Substitutions in a minibinder against a peptidase

The starting design is a 77-residue minibinder that rests against its target, a peptidase, through its first and third helices, the loop leading into the third helix, and its N-terminal tail. All structures and binding effects here are model predictions, and experiments might show something different.

Target sequence: MKYGFFDEKELQSPKDPYKSPFPHVVRDELLNLLNRIRREWGKPVLVNSGYRSPEYNATIPGAVPNSYHTKGMAADIRPDDPRLIPEFQDLCLEINADGGVGLYDAFVHVDVRGRHAFWDYRSRK

Starting binder sequence: GAPDYIPSNEEMWNILEFEAKKFGYKVIGDKDNIKKVLKKIIKKTEEDDPDSDELEAAKYVYKKVNEGKFDIDEYNQ

The predicted pose of the binder on its target:
Amino acid sequence: MKYGFFDEKELQSPKDPYKSPFPHVVRDELLNLLNRIRREWGKPVLVNSGYRSPEYNATIPGAVPNSYHTKGMAADIRPDDPRLIPEFQDLCLEINADGGVGLYDAFVHVDVRGRHAFWDYRSRK
Amino acid sequence: GAPDYIPSNEEMWNILEFEAKKFGYKVIGDKDNIKKVLKKIIKKTEEDDPDSDELEAAKYVYKKVNEGKFDIDEYNQ
Repeated sequence: MKYGFFDEKELQSPKDPYKSPFPHVVRDELLNLLNRIRREWGKPVLVNSGYRSPEYNATIPGAVPNSYHTKGMAADIRPDDPRLIPEFQDLCLEINADGGVGLYDAFVHVDVRGRHAFWDYRSRK
Repeated sequence: GAPDYIPSNEEMWNILEFEAKKFGYKVIGDKDNIKKVLKKIIKKTEEDDPDSDELEAAKYVYKKVNEGKFDIDEYNQ
């Protein structure tokens, strides 16, 4: 089943045996954001982590019990081509200026927390 | 499939430095100072947003410092 550009299986981690309680795996606000990012990017967007069940989330080192991922409000995403990560990160910063955007070496975190949040954890090159 | 995220030692330094700068805490390159700064970051980040990935990241680095798996010498060189 596809919800816009994304298959339901990719919106939930394949390592997570517990299914999402949300009708579209994630909240509609996040799904709309992801589809806008994919549409404006114009190339494949891969989901490293989307919905996490509370049980699966508890296995993540440093995990917080009510992570935005457990609420279907966050996704960690990357472009198909890792050489394009900087350009992809710039697009996510532009599109989700009113939400959470976190920059990592291999992906970008986006969330729909309803207020601006920014962090940059990338290694120096 | 999507790879599991594991921050590099340099990325753990970037987490520490970014969050310390956000709250105005000074980082000195010794383990006791770094633990104290991370405890302050965790406290402040939890107060600001206990559901956040920023809190998750800070707790991860703190765990690695306590386990002796955060290389202070690598970053300082």

On the binder's first helix, Phe18 lies against the target's aromatic residues Phe118, Trp119 and Tyr121. Further along, the binder is acidic: its Asp49, Glu54 and Glu56 form salt bridges with target arginines, and its Asp53 hydrogen-bonds to target His109. Each trial makes substitutions in the best binder so far, called the incumbent.

Trial 1 combines Pro3→Ala, Ile15→Met, Asp51→Tyr and Lys59→Arg, and predicted affinity increases. In the tail, Ala3 settles against target Tyr56 and Ile60, where proline had no lasting contact. Met15 keeps isoleucine's contact with target Tyr121. In the loop, Tyr51 trades a salt bridge with target Lys71 for packing against it. On the third helix, Arg59 hydrogen-bonds to the backbone of target Gly62 and Ala63, which lysine only grazed, and binder Asp53 gains a hydrogen bond to target His69. No single substitution can be credited, and all four pass into the new incumbent.

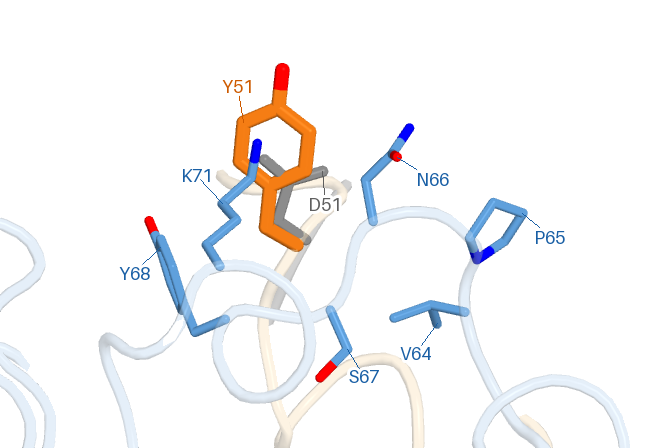
Asp51→Tyr beside target Asn66, Tyr68 and Lys71, with the old side chain gray, the new one orange and target residues blue. These views use one predicted model apiece and draw its polar contacts as dashes; a bond that most other predictions lack is treated as absent in the text.

Trial 2, Ser52→Arg, is predicted to weaken binding greatly. The small loop serine hardly met the target, whereas arginine brings a positive charge close to target Arg113. Neighboring hydrogen bonds also disappear, from binder Tyr51 to target Tyr68 and from binder Asp53 to target His69, although Asp53 finds other partners. Charge repulsion probably unsettles the loop, and the incumbent stays.

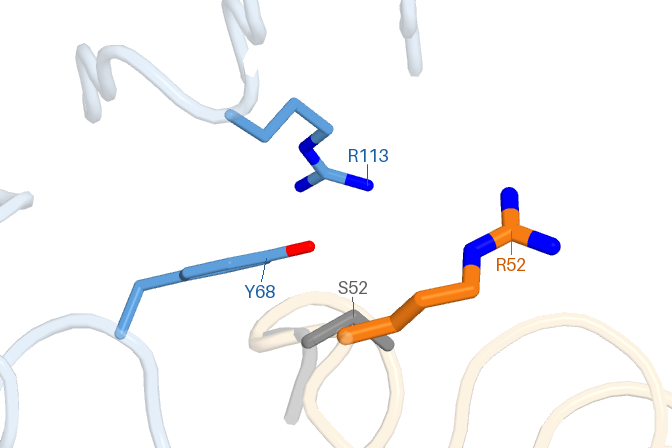
Ser52→Arg with target Tyr68 and Arg113.

Trial 3 makes the reversal Tyr51→Asp and comes out about level in the prediction. Aspartate recovers the salt bridge with target Lys71 and still lies against Asn66 and Tyr68, though the backbone hydrogen bond to Tyr68 is lost. Charge pairing and aromatic packing seem to serve about equally here, suggesting that the gain in trial 1 owes more to the other substitutions. The incumbent keeps Tyr51.

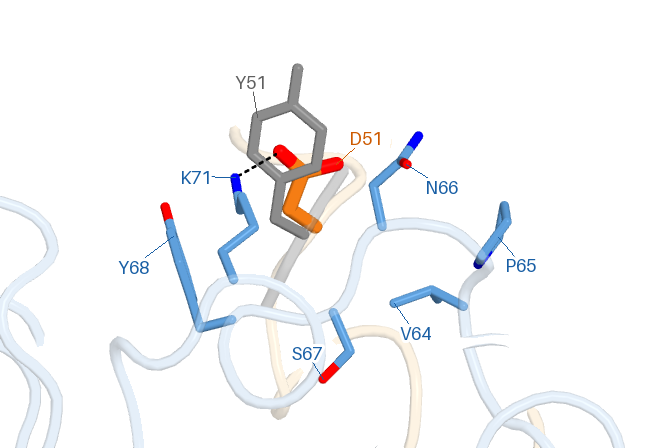
Tyr51→Asp with target Asn66, Tyr68 and Lys71.

In trial 4, Phe18→Tyr, Glu54→Gly, Leu55→Glu and Arg59→Glu come out far behind in the prediction. Tyr18 hydrogen-bonds to the backbone of target Phe118 but packs less widely than phenylalanine. Gly54 gives up the salt bridge to target Arg113 and the contact with Trp119, and glycine also tends to destabilize helices. Glu55 still touches target Val64, while Glu59 cannot donate arginine's hydrogen bonds to the target backbone. Any of these could contribute, and none is kept.

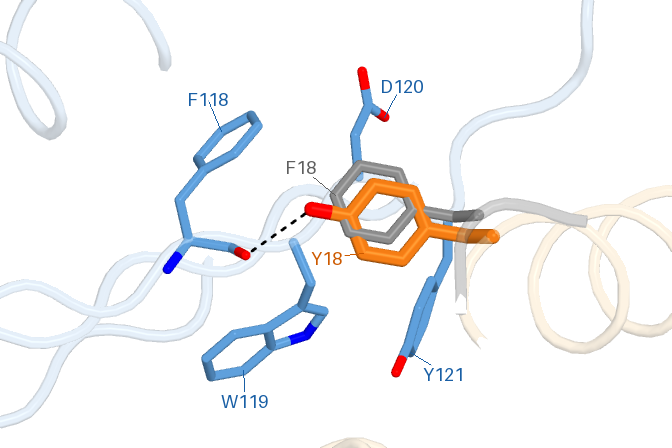
Phe18→Tyr with target Phe118, Trp119, Asp120 and Tyr121.

Trial 5 introduces Glu11→Leu, Glu54→Asp, Glu56→Asp and Tyr60→His, which together are expected to hurt badly. The variant cannot be placed reliably on the target, so only the old contacts are known: binder Glu11 with target Asp105, Glu54 with target Arg113, Glu56 with target Arg52, and Tyr60 with target Pro61. Aspartate keeps glutamate's charge but is one carbon shorter, so the salt bridges may be out of reach.

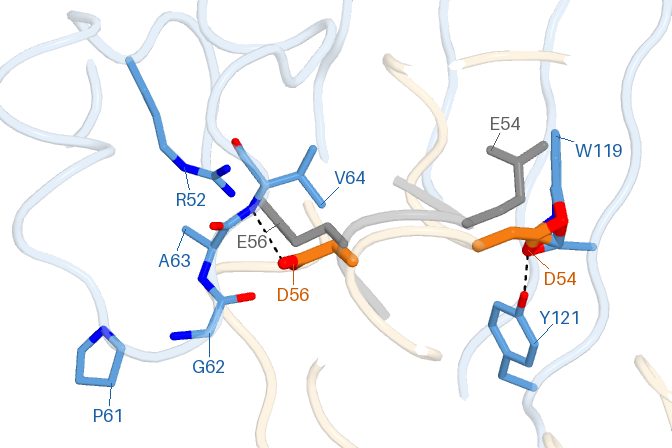
Glu56→Asp and Glu54→Asp with target Arg52, Ala63, Trp119 and Tyr121.

Trial 6 makes Phe18→Ile alone, and predicted affinity decreases sharply. The phenyl ring lay along the target stretch from Phe118 to Tyr121, but isoleucine only brushes Asp120, and the binder shifts position. Both side chains are hydrophobic, so the ring's reach and flat shape appear to be what this surface needs. Phe18 stays.

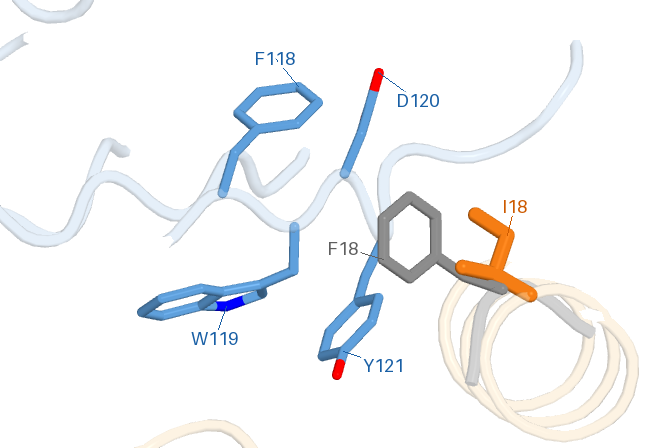
Phe18→Ile with target Phe118, Trp119, Asp120 and Tyr121.

Trial 7 brings Ala2→Val, Ala3→Val, Glu54→Gln and Glu56→Leu, and is predicted to weaken binding substantially. Val2 finds no stable partner, and Val3 touches the same target residues as alanine. Gln54 remains against target Trp119 but loses the salt bridge to Arg113. Leu56 lies against target Ile60, Gly62 and Ala63 but cannot pair with Arg52. With much of the packing preserved, the missing charges are a plausible cause, though neither is tested alone.

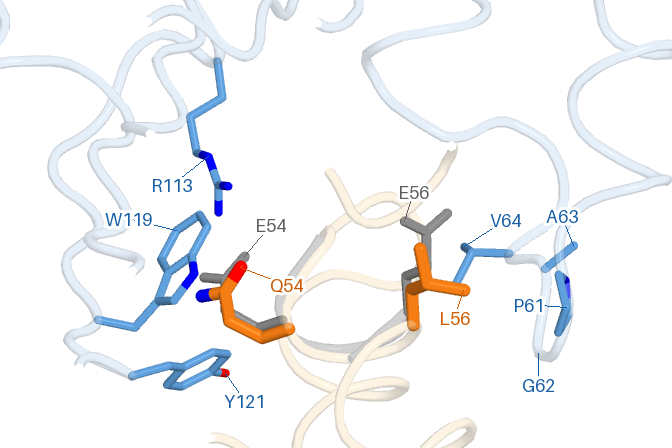
Glu56→Leu and Glu54→Gln with target Gly62, Ala63, Arg113 and Trp119.

Trial 8, Ala2→Leu, comes out ahead in the prediction. Alanine only skimmed target Asn48, Ser49 and Asp76, while the longer leucine rests on target Tyr104. Nearby, the backbone of binder Gly1 gains a hydrogen bond to target Asp76, and binder Tyr5 meets target Ala106. A hydrophobic side chain against an aromatic one probably helps anchor the tail. This variant becomes the incumbent.

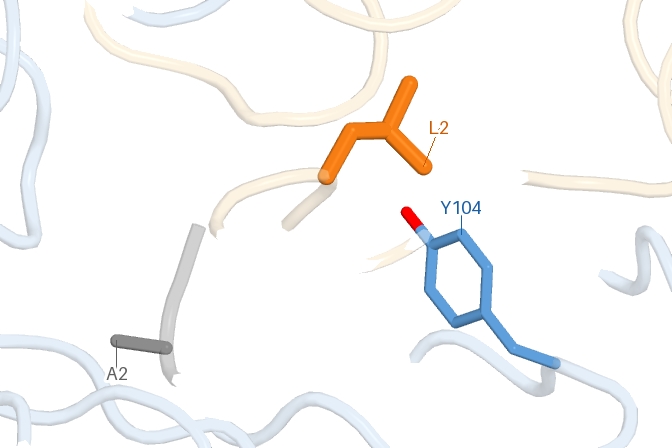
Ala2→Leu beside target Tyr104, with the old binder laid onto the new pose.

Trial 9, Tyr25→Phe, leaves predicted affinity essentially unchanged. Neither residue at this loop position makes lasting contact with the target, so removing the hydroxyl presumably costs the interface nothing. The incumbent retains Tyr25.

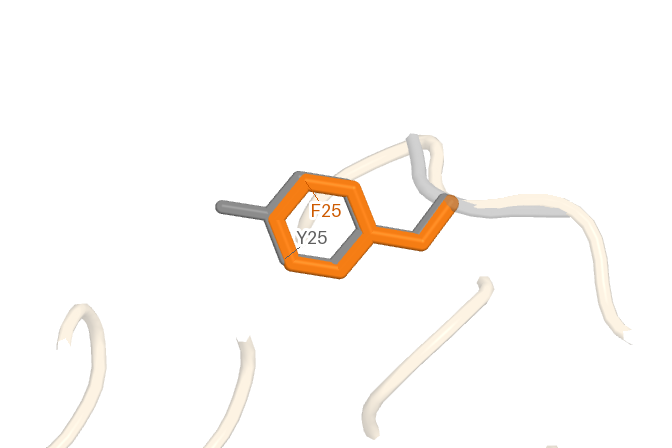
Tyr25→Phe, with no target residue near enough to be drawn.

With Ala3→Phe, Glu11→Lys, Glu54→Thr and Lys63→Phe, trial 10 falls far behind in the prediction. No dependable bound arrangement emerges. In the incumbent, Ala3 sits against target Ile60, Glu11 against target Asp105 and Tyr121, and Lys63 against target Pro61, while Glu54 pairs with target Arg113. A ring might crowd the tail's site, and threonine cannot form a salt bridge, but there are no new contacts to confirm either explanation.

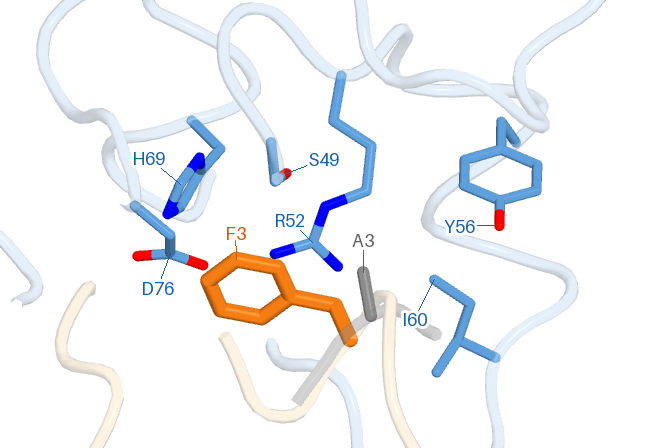
Ala3→Phe with target Arg52, Tyr56, Ile60 and His69.

Trial 11 makes Leu2→Glu, Asp49→Tyr, Glu54→Ala and Glu56→Tyr, and predicted affinity decreases steeply. Again the binder's placement is too uncertain to read. The set puts a charge where leucine met target Tyr104 and removes the carboxylates that paired with target Arg52, Arg113 and Arg115. Losing so much charge complementarity is a likely reason, though the effects cannot be separated.

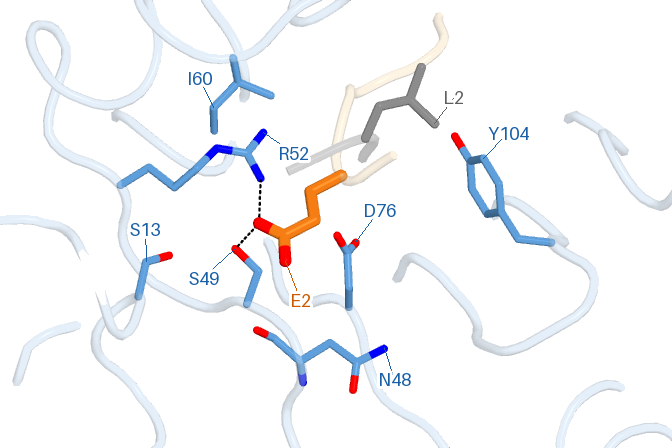
Leu2→Glu with target Asn48, Ser49, Asp76 and Tyr104.

Trial 12 alters the first helix with Glu11→Met, Glu17→Asp, Phe18→Ile and Glu19→Ala, and is expected to hurt considerably. Met11 escapes the like charge of target Asp105 and touches Tyr104 and Ser123, but forfeits the hydrogen bond to the Asp105 backbone. Asp17 gains a salt bridge with target Arg124. Meanwhile Ile18 loses target Phe118 and Trp119, and Ala19 loses the hydrogen bond to target Tyr121. Given trial 6, the isoleucine could account for much of the decline.

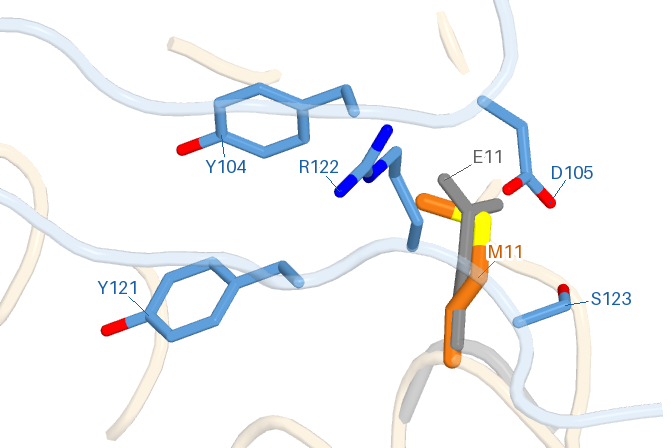
Glu11→Met with target Tyr104, Asp105, Tyr121 and Ser123.

In trial 13, Glu10→Asp, Glu17→Leu, Leu55→Ala and Lys63→Ala are predicted to weaken binding greatly. Asp10 exchanges contacts with target Ser123 and Arg124 for a salt bridge to Lys125, and Leu17 has no steady partner where glutamate had only a marginal one. On the third helix, Ala55 nearly loses target Val64 and Ala63 lets go of target Pro61. Thinner packing along that target loop may be part of the cost.

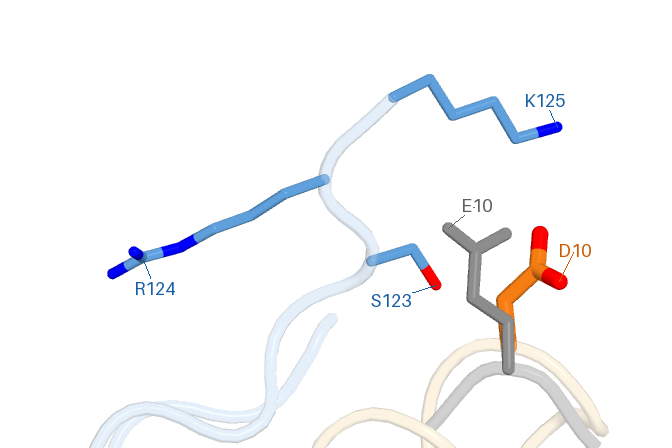
Glu10→Asp with target Ser123, Arg124 and Lys125.

Trial 14 combines Asp4→Thr, Glu11→Tyr, Glu56→His and Arg59→Leu, and the prediction puts it far behind. Thr4 and His56 lose the salt bridges to target Lys15 and Arg52, respectively, and Leu59 loses the hydrogen bonds to the backbone of target Gly62 and Ala63. His56 does bond to that glycine, and Tyr11 lies against target Tyr104 and Tyr121, but the binder as a whole moves. The new contacts apparently do not replace the polar ones removed.

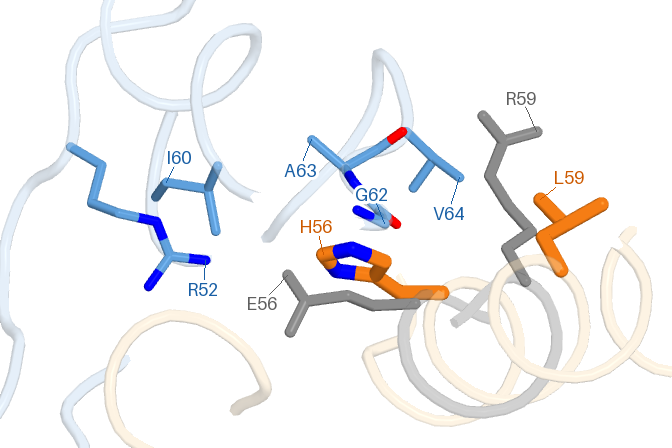
Glu56→His and Arg59→Leu with target Arg52, Gly62, Ala63 and Val64.

Trial 15 makes Glu10→Asp by itself, and predicted affinity holds about steady. The shorter side chain still touches target Ser123 but drops the hydrogen bond to the backbone of target Arg124. That bond seems dispensable, which points to the other substitutions, or the combination, as the problem in trial 13. Glu10 remains in the incumbent.

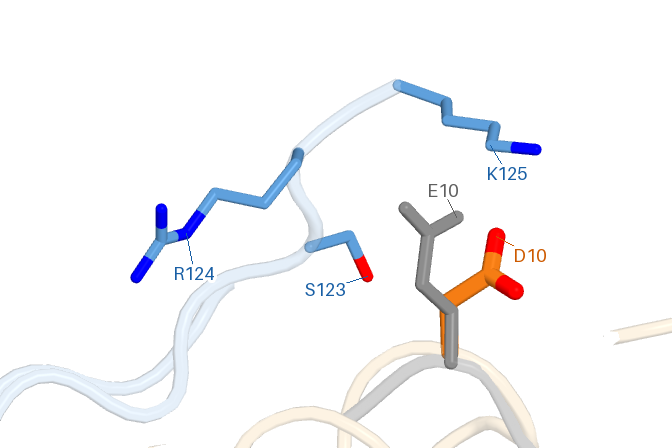
Glu10→Asp beside target Ser123, Arg124 and Lys125.

Trial 16, Lys63→Ile, is expected neither to help nor to hurt appreciably. Isoleucine rests on target Pro61 as lysine did, suggesting that this contact uses lysine's hydrocarbon stem more than its charge. The incumbent keeps Lys63.

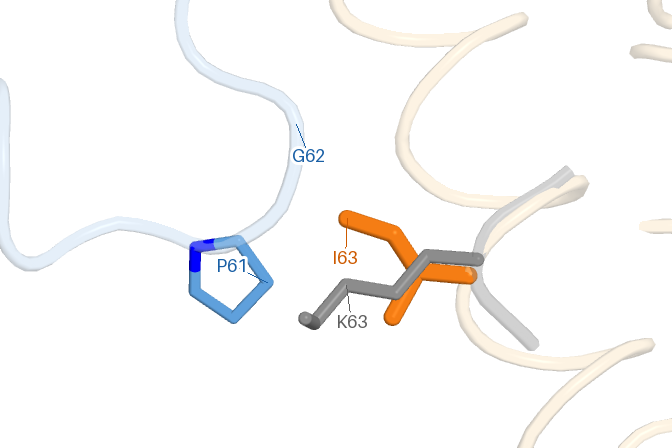
Lys63→Ile with target Pro61 and Gly62.

Trial 17 introduces Asp4→Glu, Asp49→Glu, Asp53→Asn and Glu56→Asp, and predicted affinity decreases by a wide margin. Glu4 switches its salt bridge from target Lys15 to Arg52, while the shortened Asp56 loses its own bridge to that arginine. Glu49 holds on to target Arg113 and Arg115 but leaves Tyr68. Asn53 keeps the hydrogen bond to target His109 and loses the one to His69. Each substitution is chemically conservative, so the result suggests that exact length and hydrogen-bonding pattern matter at some of these sites.

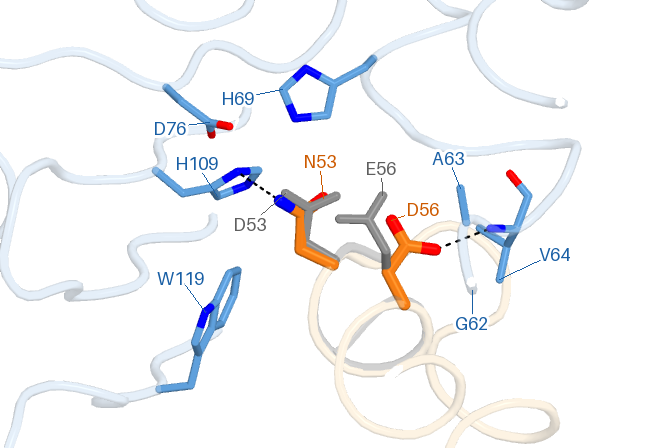
Asp53→Asn and Glu56→Asp with target Ala63, Val64, His69, Asp76, His109 and Trp119.

Trial 18 makes Phe18→Gly, Glu19→Gln, Asp53→Asn and Lys63→Arg, and comes out far behind in the prediction. The model gives no trustworthy placement. Glycine removes the ring that lay along target Phe118 to Tyr121, a likely cause in light of trial 6. The other substitutions may also disturb binder Glu19's bond to target Tyr121, Asp53's bonds to the target histidines, or Lys63's contact with target Pro61.

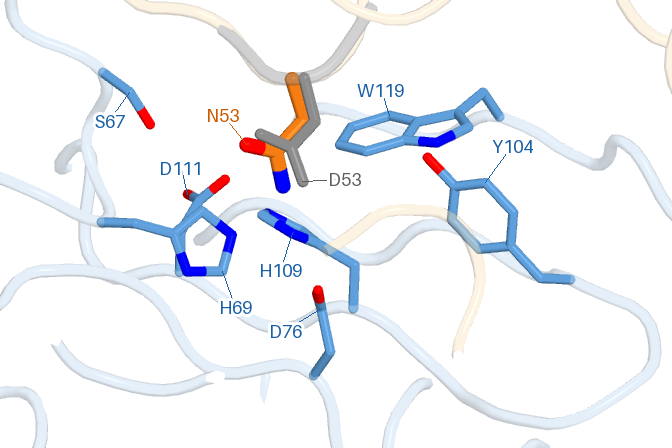
Asp53→Asn near target His69, Asp76, His109 and Trp119, with the variant laid onto the earlier design's pose.

The best design overall is the incumbent from trial 8, carrying Ala2→Leu, Pro3→Ala, Ile15→Met, Asp51→Tyr and Lys59→Arg. It comes out ahead of the starting design in the prediction, and its interface is modelled with confidence.

Final binder sequence: GLADYIPSNEEMWNMLEFEAKKFGYKVIGDKDNIKKVLKKIIKKTEEDDPYSDELEAARYVYKKVNEGKFDIDEYNQ

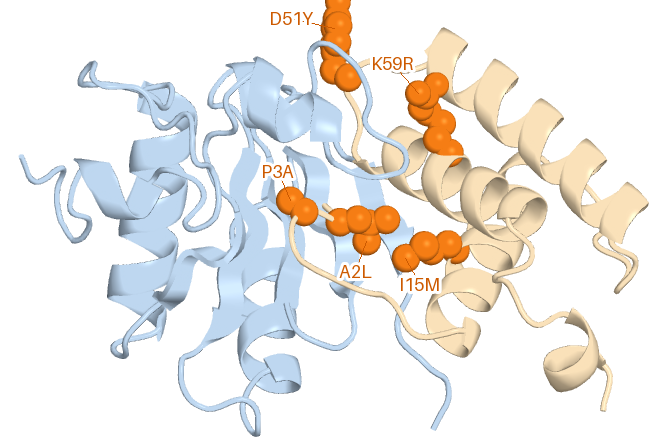
The whole final complex, with the target pale blue, the binder pale orange and the side chains that differ from the start as orange spheres.

Against this target, the predictions most clearly favor phenylalanine at binder position 18, lying along target Phe118 to Tyr121, and a hydrophobic residue such as leucine at position 2, reaching target Tyr104. They also favor small, neutral serine over arginine at binder position 52, beside target Arg113. Each preference rests on a substitution made alone.

Evidence from grouped substitutions is less direct. It favors an acidic binder face, with Asp49 and Glu54 at the target's Arg113 and Arg115 patch, Glu56 at target Arg52, and Asp53 at target His69 and His109. It also supports binder Ala3 against target Ile60, and binder Leu55 and Arg59 along the target loop from Gly62 to Val64. There is more freedom at binder position 10 (glutamate or aspartate), 25 (tyrosine or phenylalanine), 51 (tyrosine or aspartate) and 63 (lysine or isoleucine). What the predictions disfavor is removing the ring at position 18, placing positive charge next to target Arg113, and combinations that neutralize or shorten the binder's Glu54 and Glu56.